# Tuning an antibody against an XRE-family helix-turn-helix domain

The target is the XRE-family helix-turn-helix domain of a bacterial DNA-binding transcriptional regulator.

Target sequence: MAEVFGKRVREVRHERGWTQEQLAFEAGVKRAYLSEVENGQRNVSLDVVEKLAKALGVGPEALVAE

Starting antibody Fv, numbered sequentially along each chain: VH: QVQLQQSGSEMARPGASVKLPCKASGDTRYIPAVHWVKQRHGHGPEWIGNITTEYGKTNYAEKFKNKVTLTVDRSSRTVYMHLSRLTSEDSAVYYCTRRNIIKYTTYWGQGTSLTVSS VL: DILMTQTPLSLPVSLGDQASISCRSSQNLVDSDGDNLLEWYLQRPGQSPKLLIYKASNRASGVPDRFSGSGSGTDFTLKISRVEAEDLGIYYCFQRKQAPLTFGGGTKLEIK

The two are predicted to dock like this:
Amino acid sequence: MAEVFGKRVREVRHERGWTQEQLAFEAGVKRAYLSEVENGQRNVSLDVVEKLAKALGVGPEALVAE
Amino acid sequence: QVQLQQSGSEMARPGASVKLPCKASGDTRYIPAVHWVKQRHGHGPEWIGNITTEYGKTNYAEKFKNKVTLTVDRSSRTVYMHLSRLTSEDSAVYYCTRRNIIKYTTYWGQGTSLTVSS
Amino acid sequence: DILMTQTPLSLPVSLGDQASISCRSSQNLVDSDGDNLLEWYLQRPGQSPKLLIYKASNRASGVPDRFSGSGSGTDFTLKISRVEAEDLGIYYCFQRKQAPLTFGGGTKLEIK
């Protein structure tokens, strides 16, 4: 779960052409925390899922559905 | 199975504005963005920017920020590229392209040929 | 902006030849996960670009295995082991690491 979510966040971020720093700023999280999320080292709450989805400009299903 | 429908040809006078559509059909799950690419005759492609289809968030190359505005109409599944203050340098083929972020399947429209002339 | 430089600009071949195309970036294309965010496209005459390779070395679906991508960091190569007529056209490298996303200048693969 955490690894799949982190990979999807990364892939959408790449699609947008954003650095980790830019996504972290837009989502209101620290860059170090985002790095851990993308690497699958953090389980994220629904609140964080919504923050990242909104910052990336996508629906949350793009980040969590398999 | 995803198709991107663009208009074939558009003509405009210098100083005018034009609105180029890119309409998606098929299954667009996991395809969060539409990118636009400009290609002048005899030149390589040039990335203009992208827009996300859910919330309409945009990201532009700096040289196009004052020329291009991207918008999305979710009900018609159509993204529009608005070009303003047209000059002959805007004459080009404009492509839209989308990618499934899971499978990396990449879809391109056939392109819209824009001609700007007096 | 990340500048993408391709060589050669034109590559004349006979059918069946091996072809090799080089792409250099002005900045390292490696992302935090170790992936090289470099793509290769083919544009055949009168057509839109078609994705061949993503993340430097992965073939897109439906792309023949005579196409292979390699390289890392700032130096990348596309190889075609046996050129066929359908392979003729202009090849572009493309970086997806950071906006503005940028293409190389192109390499035209053409018959001698």
């Amino acid at each position: 779960m955490a690894e799949v979510f982190g990979k999807r966040v990364r892939e959408v971020r790449h699609e947008r052409g954003w650095t980790q720093e830019q996504l972290a700023f837009e989502a209101g999280v620290k860059r170090a925390y985002l790095s851990e999320v993308e690497n699958g080292q953090r389980n994220v709450s629904l609140d964080v899922v919504e923050k990242l989805a909104k910052a990336l400009g996508v629906g949350p299903e793009a980040l969590v559905a398999e | 199975q995803v198709q991107l429908q663009q208009s074939g040809s558009e003509m405009a006078r210098p100083g005018a504005s034009v609105k180029l559509p890119c309409k998606a059909s098929g299954d667009t799950r996991y395809i969060p963005a539409v990118h636009w690419v400009k290609q002048r005759h005899g030149h390589g492609p040039e990335w203009i920017g992208n827009i996300t289809t859910e919330y309409g968030k945009t990201n532009y190359a700096e040289k196009f920020k004052n020329k291009v505005t991207l918008t999305v109409d979710r009900s018609s599944r159509t993204v529009y590229m608005h070009l303003s203050r047209l000059t002959s340098e805007d004459s080009a083929v404009y492509y839209c392209t989308r990618r499934n972020i899971i499978k990396y399947t990449t879809y391109w429209g056939q392109g819209t040929s824009l001609t700007v002339s007096s | 902006d990340i500048l993408m430089t391709q060589t050669p600009l034109s590559l004349p071949v006979s059918l069946g030849d091996q072809a090799s195309i080089s792409c250099r970036s002005s900045q390292n294309l490696v992302d935090s996960d170790g992936d090289n965010l470099l793509e290769w496209y083919l544009q055949r005459p009168g057509q839109s670009p078609k994705l061949l390779i993503y993340k430097a070395s992965n073939r897109a679906s439906g792309v023949p295995d005579r196409f292979s991508g390699s390289g890392s960091g700032t130096d990348f190569t596309l190889k075609i082991s046996r050129v066929e007529a359908e392979d003729l056209g202009i090849y572009y490298c493309f970086q997806r690491k950071q906006a503005p996303l940028t293409f190389g200048g192109g390499t035209k693969l053409e018959i001698k």

Every structure and outcome here comes from a computer prediction, not from a measurement.

## 1. What does heavy Y30→H + heavy Y55→E + heavy Y104→N + light A99→F do?

Prediction: The mutant ranks far worse than the starting design, which remains the parent.

In the parent, heavy Y30 rests on target A65, heavy Y55 covers target K54, G57 and V58, and heavy Y104 hydrogen-bonds to target E11. Light A99 pairs backbone to backbone with target G17. The mutant cannot be placed reliably on the target. Losing so much tyrosine surface may matter, but no single swap can be blamed.

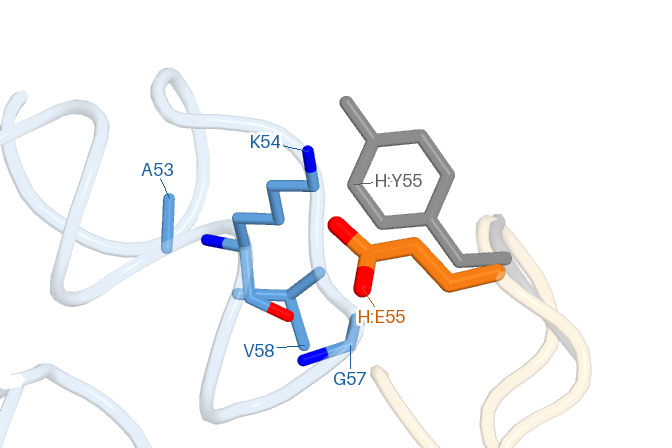
Heavy Y55→E laid onto the parent's pose, with the old side chain gray, the new one orange, and target A53, K54, G57 and V58 blue. Dashes in these pictures mark polar contacts in a single prediction; the description keeps to bonds found in a majority of the models.

## 2. How does heavy T52→Q + heavy Y55→H + heavy Y104→F + light R96→S fare?

Prediction: Computed binding drops sharply, and the parent stays.

The parent's heavy T52 hydrogen-bonds to the backbone of target G57, which heavy Y55 also touches. Phenylalanine at heavy 104 lacks the hydroxyl for bonding to target E11, and serine cannot replace light R96's salt bridge to target E15. Neglecting these acids is a plausible cost, though the mutant yields no trustworthy pose to check.

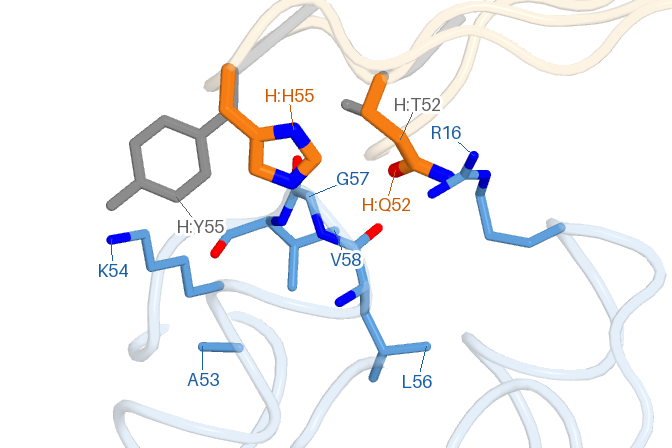
Heavy T52→Q + heavy Y55→H laid onto the parent's pose near target R16, K54, G57 and V58.

## 3. What comes of light D35→N + light R96→K + light K97→L + light L101→F?

Prediction: This mutant outperforms the parent in silico and takes its place.

Light D35 sits uncomfortably near another acid, target E11, and neutral asparagine removes that repulsion. Light K96 keeps the salt bridge to target E15, while light F101 settles against target G17, which leucine only grazes. Light 97 has no steady contact before or after, and heavy H35 loses part of its hold on target E15. Charge relief and fuller packing could explain the gain, but the swaps arrive together.

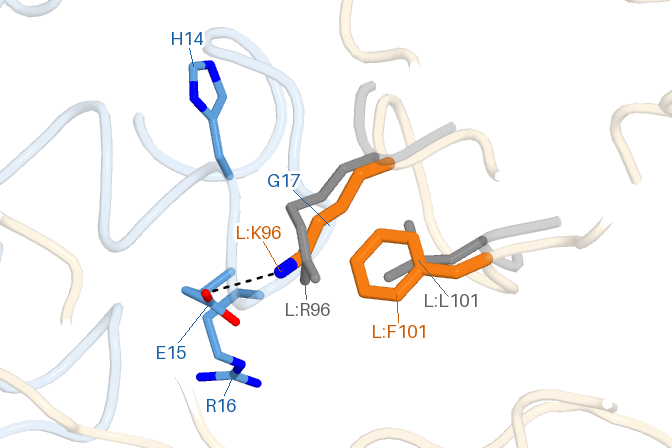
Light R96→K + light L101→F beside target H14, E15, R16 and G17.

## 4. What happens with heavy Y104→W?

Prediction: Modelled affinity decreases, so tyrosine stays.

Heavy Y104, in CDR-H3, both lies against target E11 and hydrogen-bonds to it. Tryptophan hardly reaches that glutamate, and nearby heavy I101 comes away from target E15. The larger ring apparently cannot match tyrosine's placement of a donor beside the carboxylate.

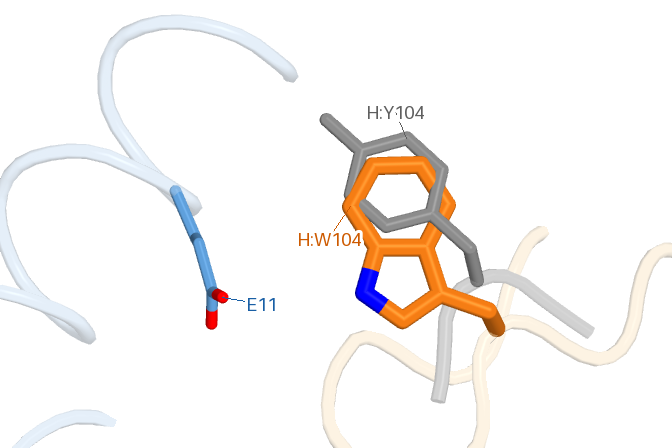
Heavy Y104→W next to target E11.

## 5. What does the reversal light K96→R do?

Prediction: The ranking is about the same, and the parent keeps lysine.

Either side chain forms a salt bridge with target E15. With arginine, heavy R99 also gains salt bridges to target E11 and E15, while heavy T52 slips off target R16. The two bases look interchangeable here, suggesting that mutant 3 owes its gain to something among its other swaps.

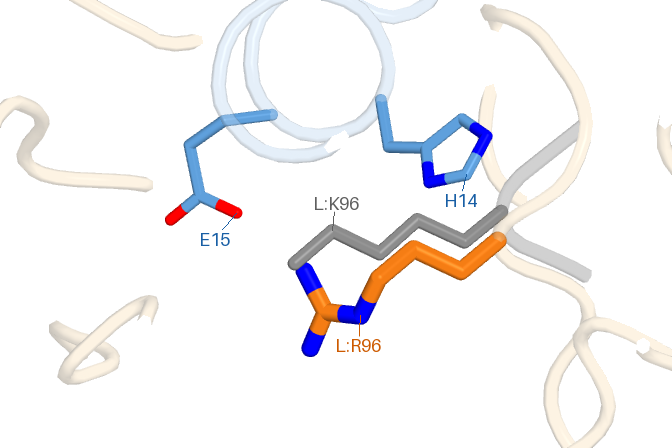
Light K96→R alongside target H14 and E15.

## 6. How does heavy E54→V compare?

Prediction: Computed binding is essentially unchanged, and the swap is not kept.

Heavy E54, in CDR-H2, leans on target V58 and lies close to the like-charged target E61. Valine preserves the packing and removes the charge. That repulsion therefore seems to cost little, perhaps because water screens it.

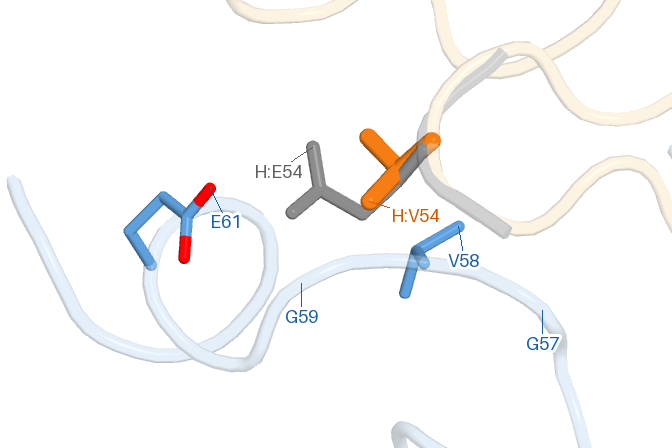
Heavy E54→V near target G57, V58, G59 and E61.

## 7. What is the effect of light F101→Y?

Prediction: The swap is expected to reduce affinity, so phenylalanine remains.

This CDR-L3 ring still sits on target G17, and its new hydroxyl hydrogen-bonds to the backbone of target H14, E15 and G17. Elsewhere, heavy Y30 loses touch with target E66. A polar group must shed water to enter an interface, and the new bonds may not repay that cost.

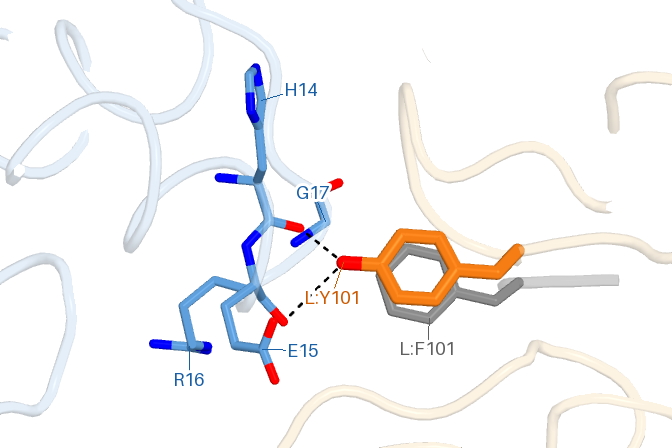
Light F101→Y with target H14, E15, R16 and G17.

## 8. Where does heavy N50→S + heavy Y104→F + light S32→A + light L97→D land?

Prediction: It ranks far below the parent and is set aside.

In the parent, heavy N50 hydrogen-bonds to the backbone of target E15, heavy Y104 to target E11, and light S32 to target Q20. The swaps shorten or delete those bonding groups and add a charge at light 97, which has no steady contact in this parent. No dependable pose emerges, so lost hydrogen bonds are only a possible explanation.

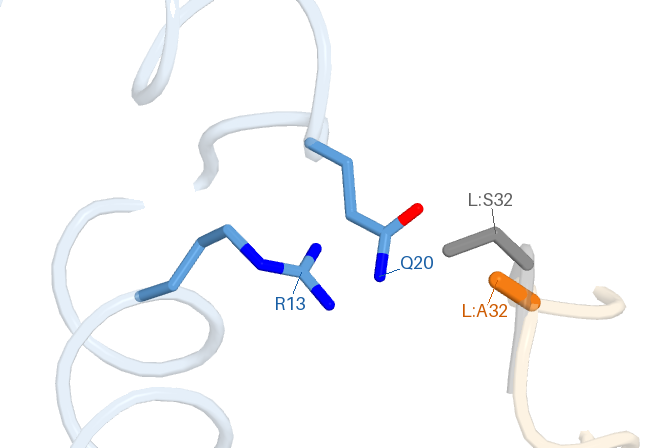
Light S32→A laid onto the parent's pose beside target R13 and Q20.

## 9. What follows from heavy Y55→T?

Prediction: Computed binding goes up, and this mutant becomes the parent.

The CDR-H2 tyrosine lies on target G57 and V58, whereas threonine only brushes target K54, A55 and G57. The antibody also shifts. Heavy Y30 moves from target E66 to target E61 and A62, and heavy P32 meets target R16. Meanwhile, heavy N50 loses its bond to the target E15 backbone, and heavy T52 stops packing against target R16. Removing the bulky ring may let CDR-H1 seat more snugly.

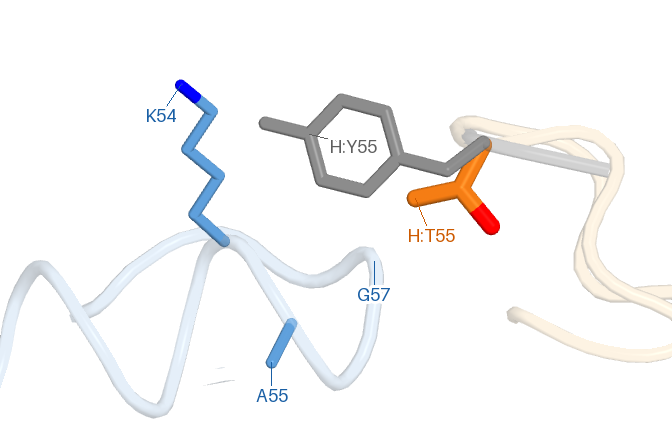
Heavy Y55→T near target K54, A55 and G57, with the earlier binder laid onto the mutant's pose.

## 10. What does heavy A33→T change?

Prediction: Modelled affinity falls steeply, leaving alanine in place.

Heavy A33, in CDR-H1, fits against target R16. Threonine makes only glancing contact with target E15 and R16. Heavy P32 also loses target R16, heavy K57 its packing with target E26, and heavy N59 its packing with target W18. A branched side chain probably crowds this spot, and a regained salt bridge from light K96 to target E15 does not compensate.

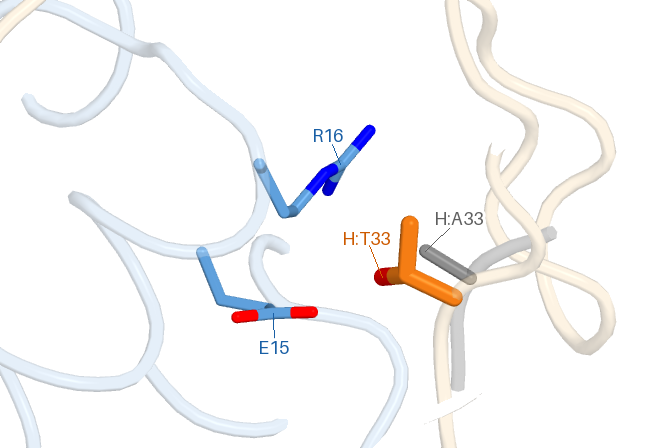
Heavy A33→T beside target E15 and R16.

## 11. How does heavy I102→P turn out?

Prediction: The mutant underperforms in silico and is dropped.

Heavy I102 reaches from CDR-H3 to target A62, while proline touches target R8 instead. New contacts from heavy I101 to target E11 and light S32 to target R10 do not make up the difference. The lost hydrophobic contact may be responsible, or proline may restrict the loop's shape.

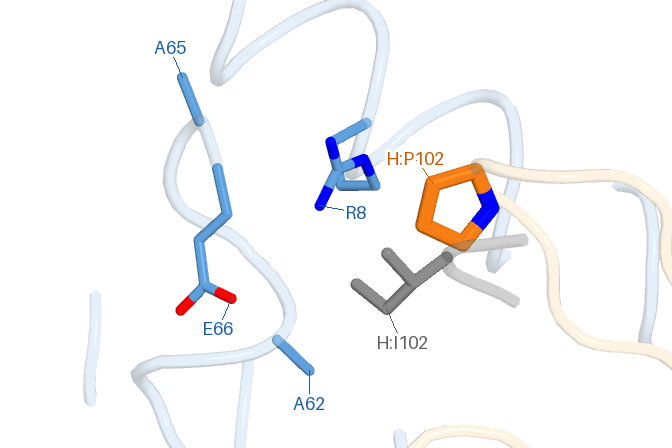
Heavy I102→P among target R8, A62, A65 and E66.

## 12. What about heavy P32→A?

Prediction: It ranks worse, so the parent retains proline.

The ring of heavy P32 nestles against target R16 and V58. Alanine merely skims those residues and target L56 and G57. Proline likely supplies useful nonpolar surface, and it may also steady CDR-H1.

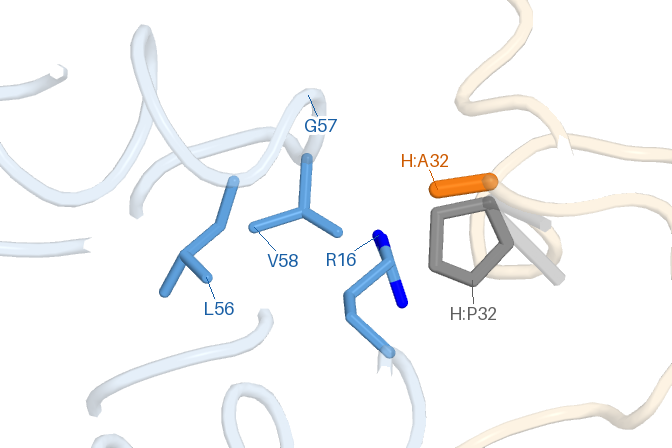
Heavy P32→A facing target R16, L56, G57 and V58.

## 13. What results from heavy N50→V + heavy T52→S + heavy I102→G + light D33→N?

Prediction: Computed binding goes down by a wide margin, and none of the swaps is kept.

Heavy N50 and T52 both hydrogen-bond to target R16. Valine can only lean on it, and serine bonds to the target G57 backbone instead. Glycine at heavy 102 gives up target A62, while light N33 trades the salt bridge with target R10 for a hydrogen bond. A looser grip on these arginines may contribute, but the effects cannot be separated.

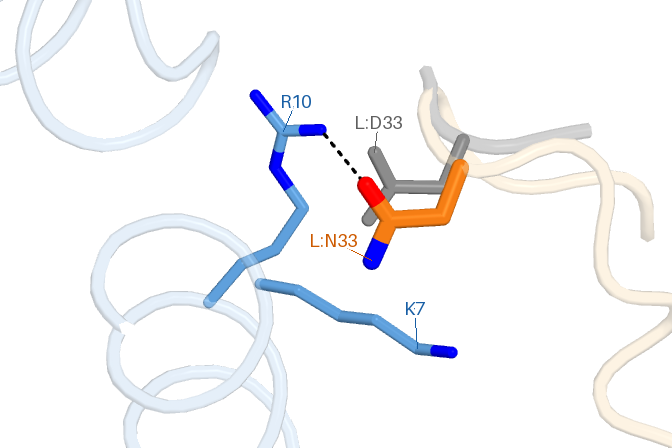
Light D33→N next to target K7 and R10.

## 14. How does light F101→K perform?

Prediction: A large loss of affinity is expected, and the parent stands.

Lysine exchanges the ring's packing on target G17 for hydrogen bonds to the backbone of target H14 and E15. Other polar contacts appear, but heavy P32 and A33 both lift off target R16. Together with the tyrosine result, this suggests that light 101 is better served by nonpolar contact than by extra hydrogen bonds.

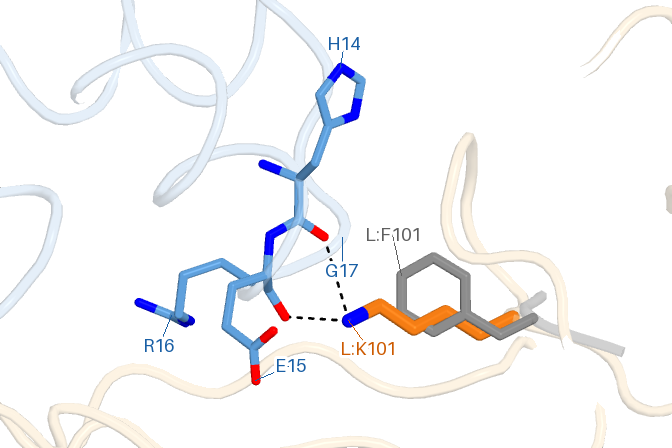
Light F101→K near target H14, E15, R16 and G17.

## 15. What does heavy T106→S do?

Prediction: Modelled affinity increases, and the swap is carried forward.

Neither threonine nor serine at this CDR-H3 position makes a lasting contact with the target, so the contacts do not explain the gain. An indirect effect on loop shape is possible.

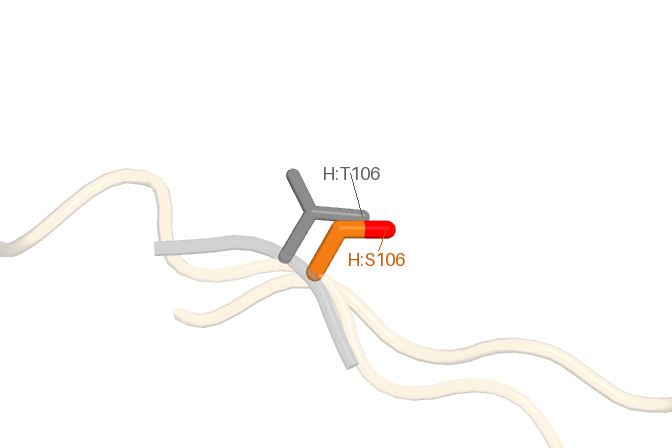
Heavy T106→S, with no target residue close enough to draw.

## What this target wants from a binder

The best design overall ranks far better than the start. It carries heavy Y55→T + heavy T106→S + light D35→N + light R96→K + light K97→L + light L101→F.

Final sequence: VH: QVQLQQSGSEMARPGASVKLPCKASGDTRYIPAVHWVKQRHGHGPEWIGNITTETGKTNYAEKFKNKVTLTVDRSSRTVYMHLSRLTSEDSAVYYCTRRNIIKYTSYWGQGTSLTVSS VL: DILMTQTPLSLPVSLGDQASISCRSSQNLVDSDGNNLLEWYLQRPGQSPKLLIYKASNRASGVPDRFSGSGSGTDFTLKISRVEAEDLGIYYCFQKLQAPFTFGGGTKLEIK

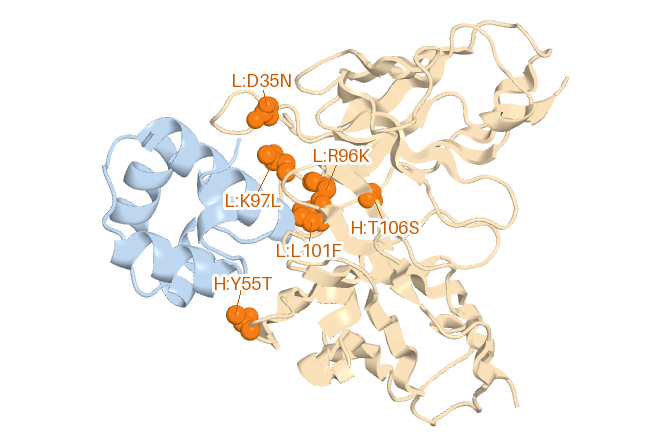
The whole final complex, with the target pale blue, the binder pale orange, and side chains that differ from the start as orange spheres.

The predictions favor a close fit around target R16 and G17. That means proline at heavy 32, a small alanine at heavy 33 and nonpolar phenylalanine at light 101, with heavy N50, T52 and N59 supplying hydrogen bonds. Heavy Y30 and I102 extend the packing to target A62.

The target's charged residues meet complementary partners in the final model. Target E11 takes a hydrogen bond from heavy Y104 and a salt bridge from light K55, and target E15 bonds to heavy H35. Light D33 pairs with target R10, and heavy K57 with target E26. Of these binder positions, only heavy 104 is tested alone.

The predictions also favor threonine over tyrosine at heavy 55 and serine at heavy 106, and they accept either lysine or arginine at light 96. They argue against extra bulk at heavy 33 or 104, trimming heavy 32, proline at heavy 102, and polar or charged groups at light 101, even when those groups add hydrogen bonds.